The target is a nucleotidyltransferase domain-containing protein from Alphaproteobacteria.

Target sequence: MTTGSVPPELLDAIVEYFRPLRVILFGSAARGDAGPDSDIDLLVILDDAAPPEKLTLAAGYHSRRSYHRATDVIPCRETVFRRKSRIVGTLAYTAAREGRVVYERR

Starting nanobody, numbered sequentially rather than by an antibody scheme: QVQLQESGGGLVQPGGSLRLSCAASGSISSFIALGWYRQPPGKQREWVATISRSGNTNYADSVKGRFAISRDNAKNTVYLQMNDLKPEDTAVYYCNASDDDKPSWGQGTQVTVSS

Folding the sequences together gives this model.
Amino acid sequence: MTTGSVPPELLDAIVEYFRPLRVILFGSAARGDAGPDSDIDLLVILDDAAPPEKLTLAAGYHSRRSYHRATDVIPCRETVFRRKSRIVGTLAYTAAREGRVVYERR
Amino acid sequence: QVQLQESGGGLVQPGGSLRLSCAASGSISSFIALGWYRQPPGKQREWVATISRSGNTNYADSVKGRFAISRDNAKNTVYLQMNDLKPEDTAVYYCNASDDDKPSWGQGTQVTVSS
């Protein structure tokens, strides 16, 4: 498993908070190594039974509260990801096509 | 939008058991997640348990080992078996059904645990 252009402390915080099945880096950082000033877009794939409070935008902000760069942390149930990854125009479609898995459970 | 109706609440002594039911007006098999929440007196609603379409379950720490969520797709019903009840479990219990965007909520059933 590669972390690519994701700072290790950010990824560790996300994994600790969400306990995800997988984390996918997408967007401009996924297409090339991001510098310190690049936006970071992460899709956090959760078990369908995940606590609902972890499926909110507020949860995304809480997971990265100590990290100051522009970062989008977007949680998503696994089934939602699977369904939307087949729909052109969705974040899931973009992440499935051009994203990089930077964390996978086990 | 599916209609959800809870039942099975009541007054019970500490250490007792109750089984809550949530009857749906339509199929529950397509929802990604089904769950139970509760609202204690004077407090905000809090999550209790979730069961996924594939049968995976998750519980709030306060109820792990005492509560069990289950589902019966043929009867379009979700259950919450509550064992070893404590006064802190007193609340209105709500059933929830989740899809991508639109949660459906029941009207609630009162559970009171008191000696």

Every structure and every effect on binding described here is computed, not measured.

## Candidate 1: T50S + D99G

Both edits shrink a binder side chain. T50, in CDR2, rests against target A49, while D99, in CDR3, only grazes target R83. The candidate comes out far behind the baseline, here the starting nanobody, in the prediction. No reliable binding pose emerges, and the loss of threonine's methyl group cannot be separated from the change to a flexible, uncharged glycine.

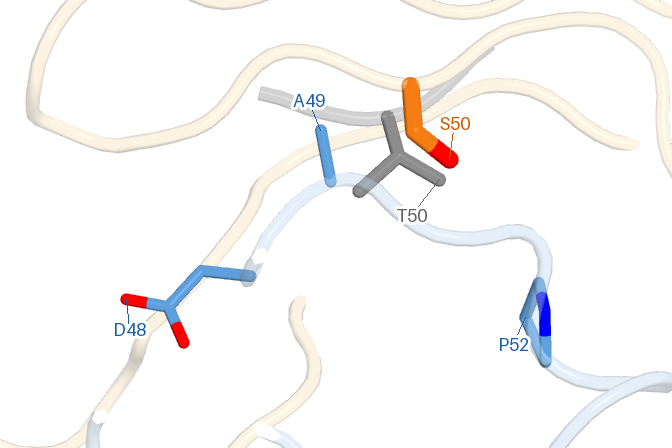
T50S near target D48, A49 and P52, with the old side chain gray, the new one orange and target residues blue. The close-ups each come from a single predicted structure, whose polar contacts are dashed; the description keeps to bonds found in a majority of the models.

## Candidate 2: S52L

The binder's small S52, in CDR2, nestles against D48 and A49 of a target loop. With leucine there, the modelled interface deteriorates sharply. The nanobody has no convincing placement, perhaps because the loop leaves too little room for a bulky hydrophobic group.

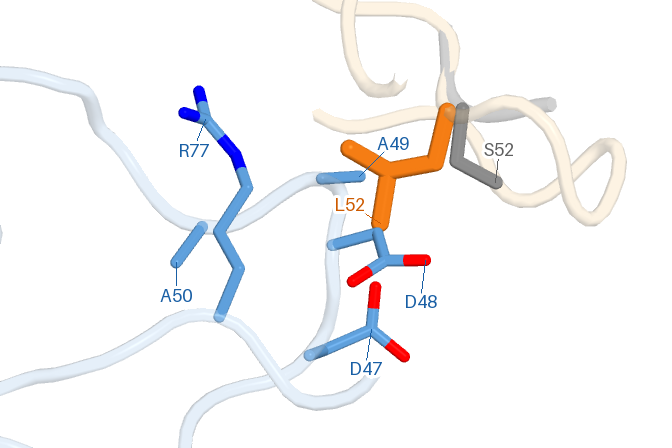
S52L laid onto the baseline pose, beside target D47, D48, A49, A50 and R77.

## Candidate 3: T50D

This edit puts a negative charge where binder T50 meets target A49. It is expected to hurt badly, and no dependable complex is predicted. A carboxylate probably pays to shed water here, with no compensating partner in alanine's methyl group.

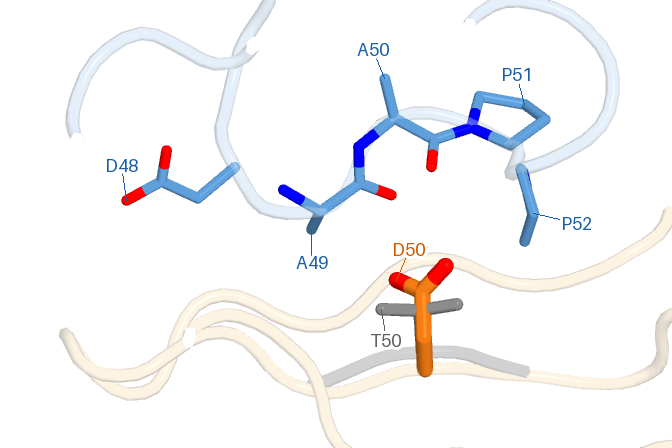
T50D overlaid on the baseline pose, with target residues D48 through P52.

## Candidate 4: I32Y

Binder I32, in CDR1, lies against target D48, T79 and R83. Tyrosine comes out about level in the prediction, so the baseline keeps isoleucine. The ring still touches target D48 and T79 but trades R83 for R77 and V80, apparently an even exchange.

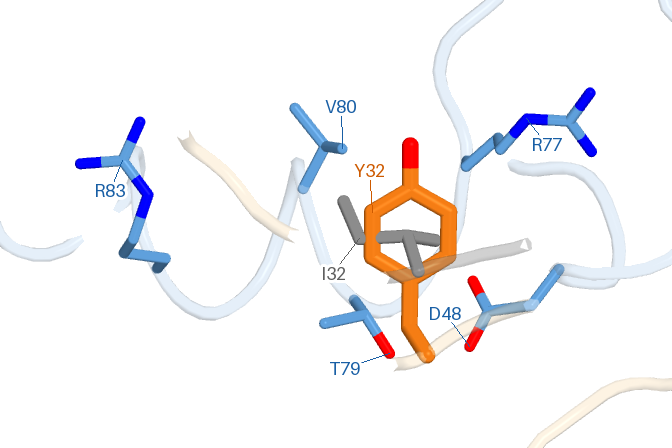
I32Y among target D48, R77, T79, V80 and R83.

## Candidate 5: D100S

In the binder's CDR3, D100 forms a salt bridge with R83 on a target helix. The modelled interface deteriorates severely with serine, leaving no trustworthy pose. The charge pair likely acts as an anchor that a neutral hydroxyl cannot replace.

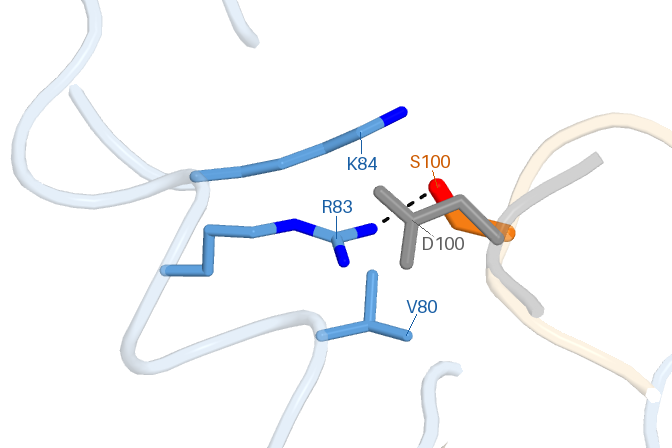
D100S beside target V80, R83 and K84.

## Candidate 6: N56G + D100S

Binder N56, in CDR2, hydrogen-bonds to target D47. Here its side chain is removed along with the charge that pairs binder D100 with target R83. The combination falls far behind in the prediction, with its placement uncertain. Since D100S does this alone, the result says little about glycine.

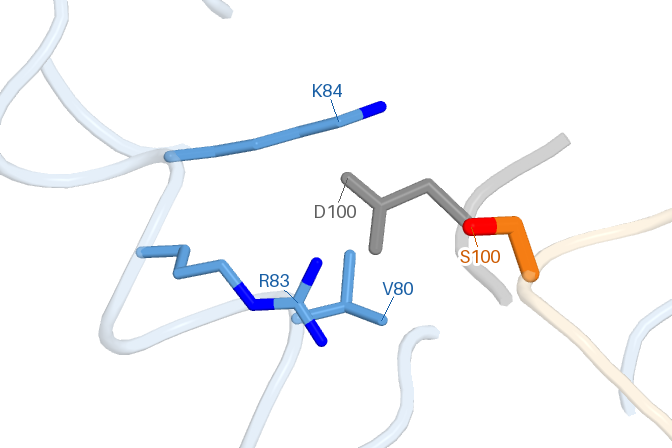
The D100S edit of this pair, with target V80, R83 and K84.

## Candidate 7: P103Q

Binder P103, in CDR3, makes no lasting contact with the target. Replacing it with glutamine is expected to help, and P103Q joins the baseline. Glutamine has no steady contact either, but binder D101 gains a salt bridge with target K84. Proline restricts the backbone, so removing it may let the loop bring D101 into position.

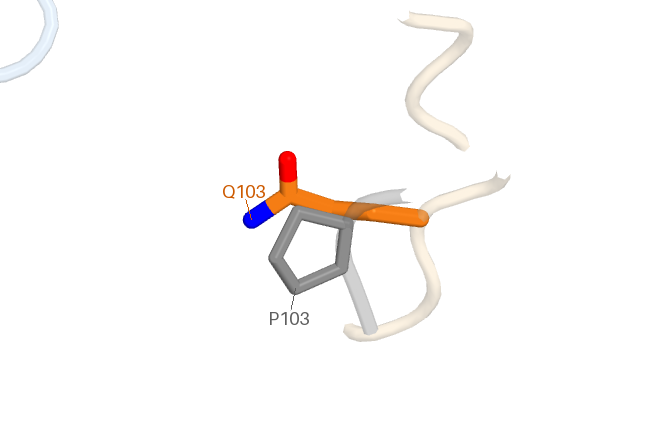
P103Q, with no target residue near enough to draw.

## Candidate 8: R53K

The binder's R53, in CDR2, sits close to another positive residue, target R83. With lysine, the modelled interface is essentially unchanged, and the edit is not kept. Lysine is also positive and stays near target R83, so any repulsion presumably remains.

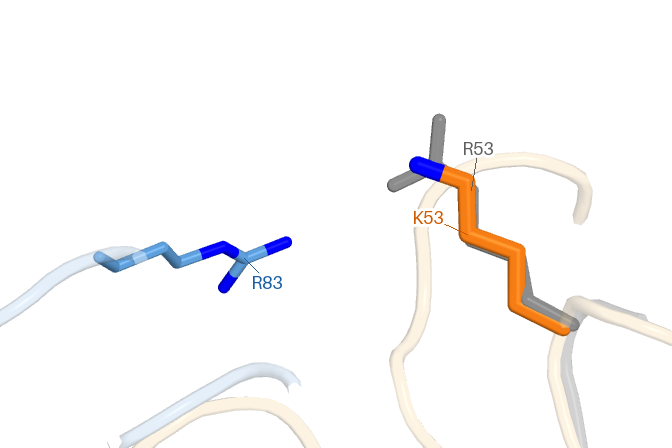
R53K next to target R83.

## Candidate 9: N58R

In the baseline, CDR2 residue N58 touches target A49 and P51 and hydrogen-bonds to the backbone of that alanine. Arginine comes out behind in the prediction. It still touches target A49 and gains a salt bridge with target D47, but gives up the backbone bond and the proline contact. Binder N56 also loses its bond to target D47. The new charge pair seems to disrupt more than it adds.

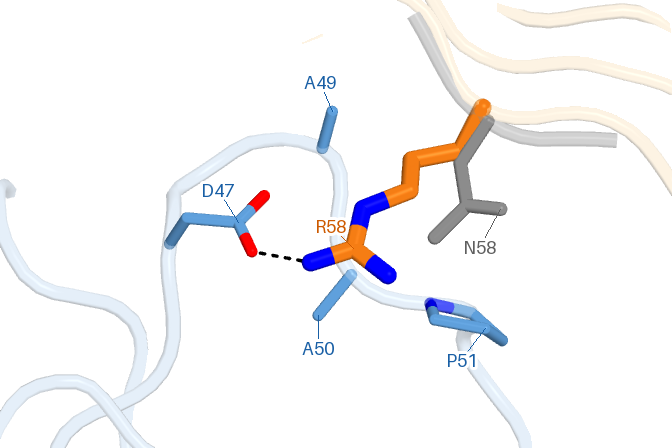
N58R with target D47, A49, A50 and P51.

## Candidate 10: N56E

The neutral amide of binder N56 hydrogen-bonds to target D47. A glutamate in its place is expected to hurt. The bond disappears and two negative charges become neighbours, which probably turns an attraction into a repulsion.

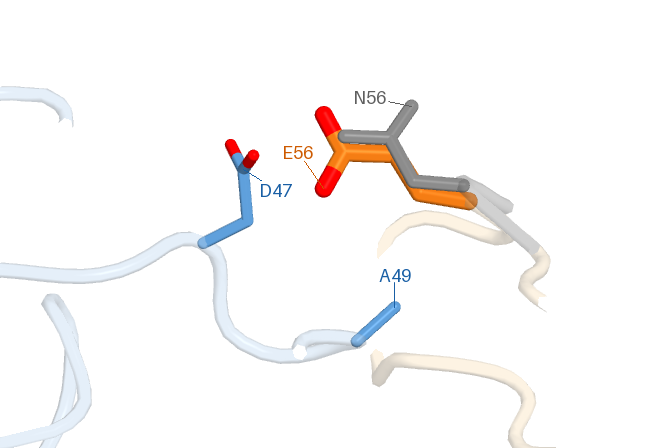
N56E near target D47 and A49.

## Candidate 11: I32F

Phenylalanine replaces binder I32, which contacts target D48, T79 and R83. The modelled interface deteriorates greatly, and no credible pose remains. Size alone cannot explain this, since tyrosine is tolerated. Tyrosine's hydroxyl may suit these polar surroundings better, though the two rings are tested on different baselines.

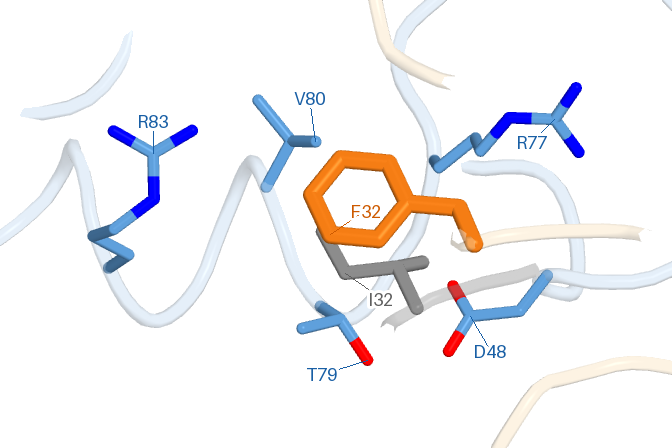
I32F among target D48, R77, T79, V80 and R83.

## Candidate 12: A33W

Binder A33, in CDR1, only brushes target D48 and R77. Tryptophan lands far behind in the prediction, without a settled binding mode. Light contact need not mean spare room, and the large indole may simply not fit.

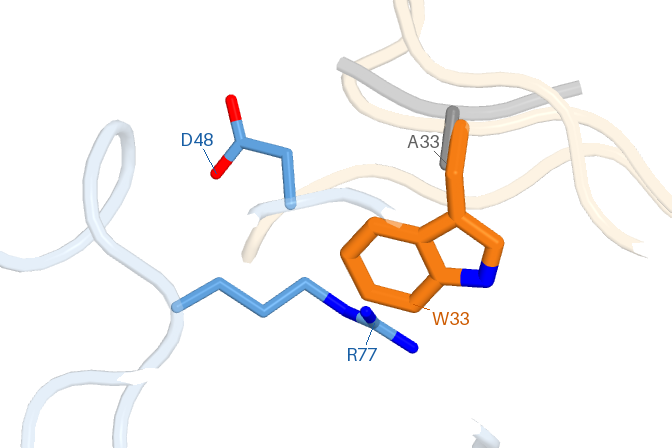
A33W beside target D48 and R77.

## Candidate 13: D100M

This edit swaps binder D100, the salt-bridge partner of target R83, for a flexible hydrophobic residue. It is expected to hurt severely, and the complex cannot be placed reliably. Serine and methionine fare alike despite their different chemistry, which points to the missing carboxylate.

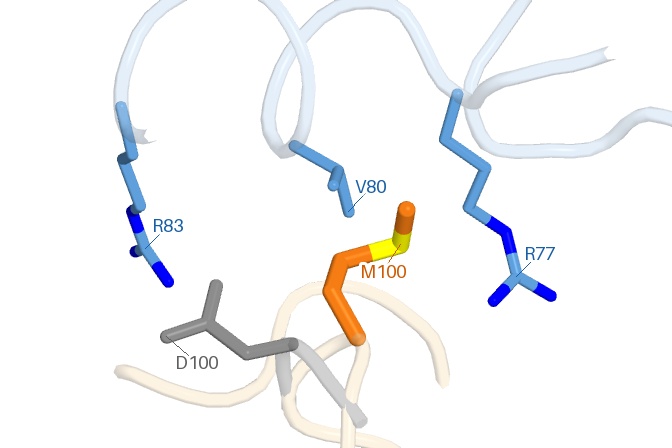
D100M laid onto the baseline pose, near target R77, V80 and R83.

## Candidate 14: T50V

Valine keeps the branched shape of binder T50, which leans on target A49, but replaces its hydroxyl with a methyl. The modelled interface improves, and T50V enters the baseline. Valine touches the same alanine, plausibly making a better nonpolar match. Elsewhere, binder Y37 loses contact with target P52 and binder R53 comes near the like-charged target R82, so the contacts alone do not explain the gain.

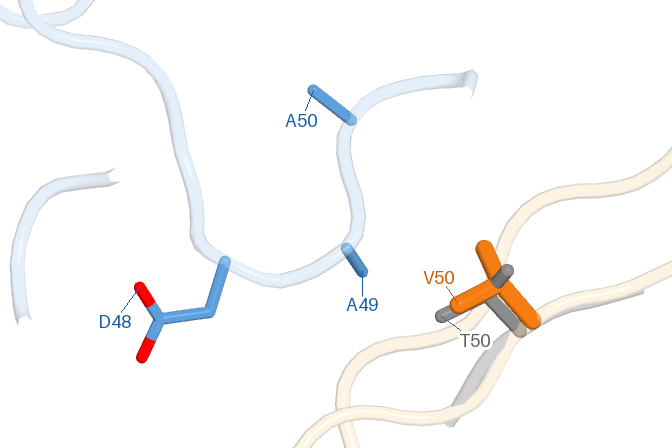
T50V with target D48, A49 and A50.

## Candidate 15: F31I + N56S

Binder F31, in CDR1, has no consistent target contact, while binder N56 hydrogen-bonds to target D47. The pair comes out ahead in the prediction, and both edits are carried forward. Serine preserves the bond with a shorter side chain, and binder S30 gains a backbone hydrogen bond to target R83.

Binder R53 is no longer near target R82, though a baseline salt bridge between binder D99 and target R83 is lost. The loops may be settling more comfortably, but neither edit can be credited alone.

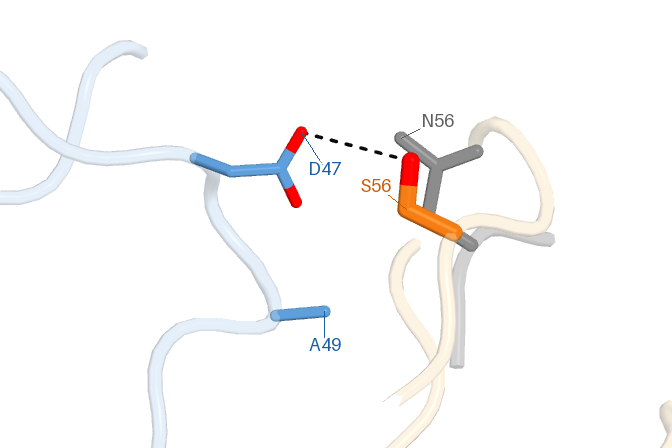
N56S near target D47 and A49.

## Candidate 16: I32Q + V50L

Binder I32, against target D48, T79 and R83, becomes polar, while binder V50, against target A49, grows longer. The modelled interface deteriorates drastically, so the baseline stands. No clear pose is found. Lost hydrophobic contact, crowding or both could be responsible.

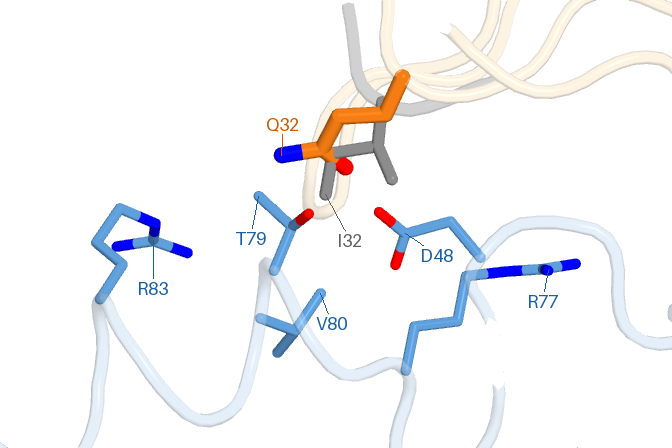
I32Q among target D48, R77, T79, V80 and R83.

## The resulting design

The best design carries F31I + T50V + N56S + P103Q. It comes out far ahead of the starting nanobody in the prediction, with moderate confidence in its modelled interface.

Final sequence: QVQLQESGGGLVQPGGSLRLSCAASGSISSIIALGWYRQPPGKQREWVAVISRSGSTNYADSVKGRFAISRDNAKNTVYLQMNDLKPEDTAVYYCNASDDDKQSWGQGTQVTVSS

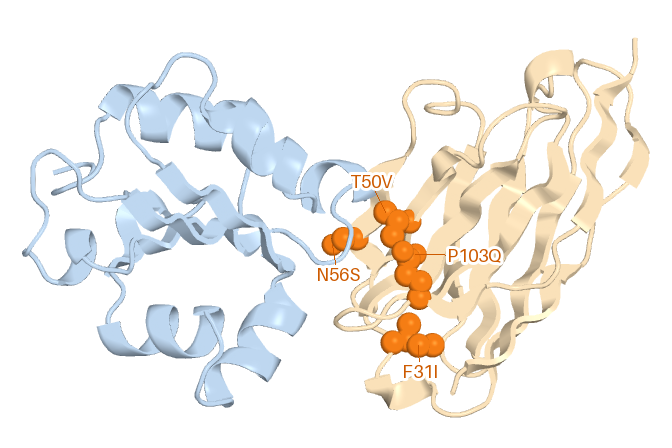
The whole final complex, with the target pale blue, the binder pale orange and side chains that differ from the start as orange spheres.

## What the predictions favor

Along the target loop from D47 to P52, the predictions favor a close fit. Binder position 50 prefers a compact, nonpolar valine against target A49, and position 52 appears to need a small residue. A neutral hydrogen-bond donor at binder 56 suits target D47. Binder N58 bonds to the loop's backbone, while framework W47, never varied here, covers target P51 and P52.

At the target helix, they favor negative partners: binder D100 for target R83 and binder D101 for target K84, the latter pairing appearing with glutamine at binder 103. Binder I32 spans loop and helix, with tyrosine a tolerated alternative.

On the binder, the predictions argue against neutralizing D100, adding bulk at 33 or 52, placing acids at 50 or 56, and using phenylalanine at 32 or arginine at 58.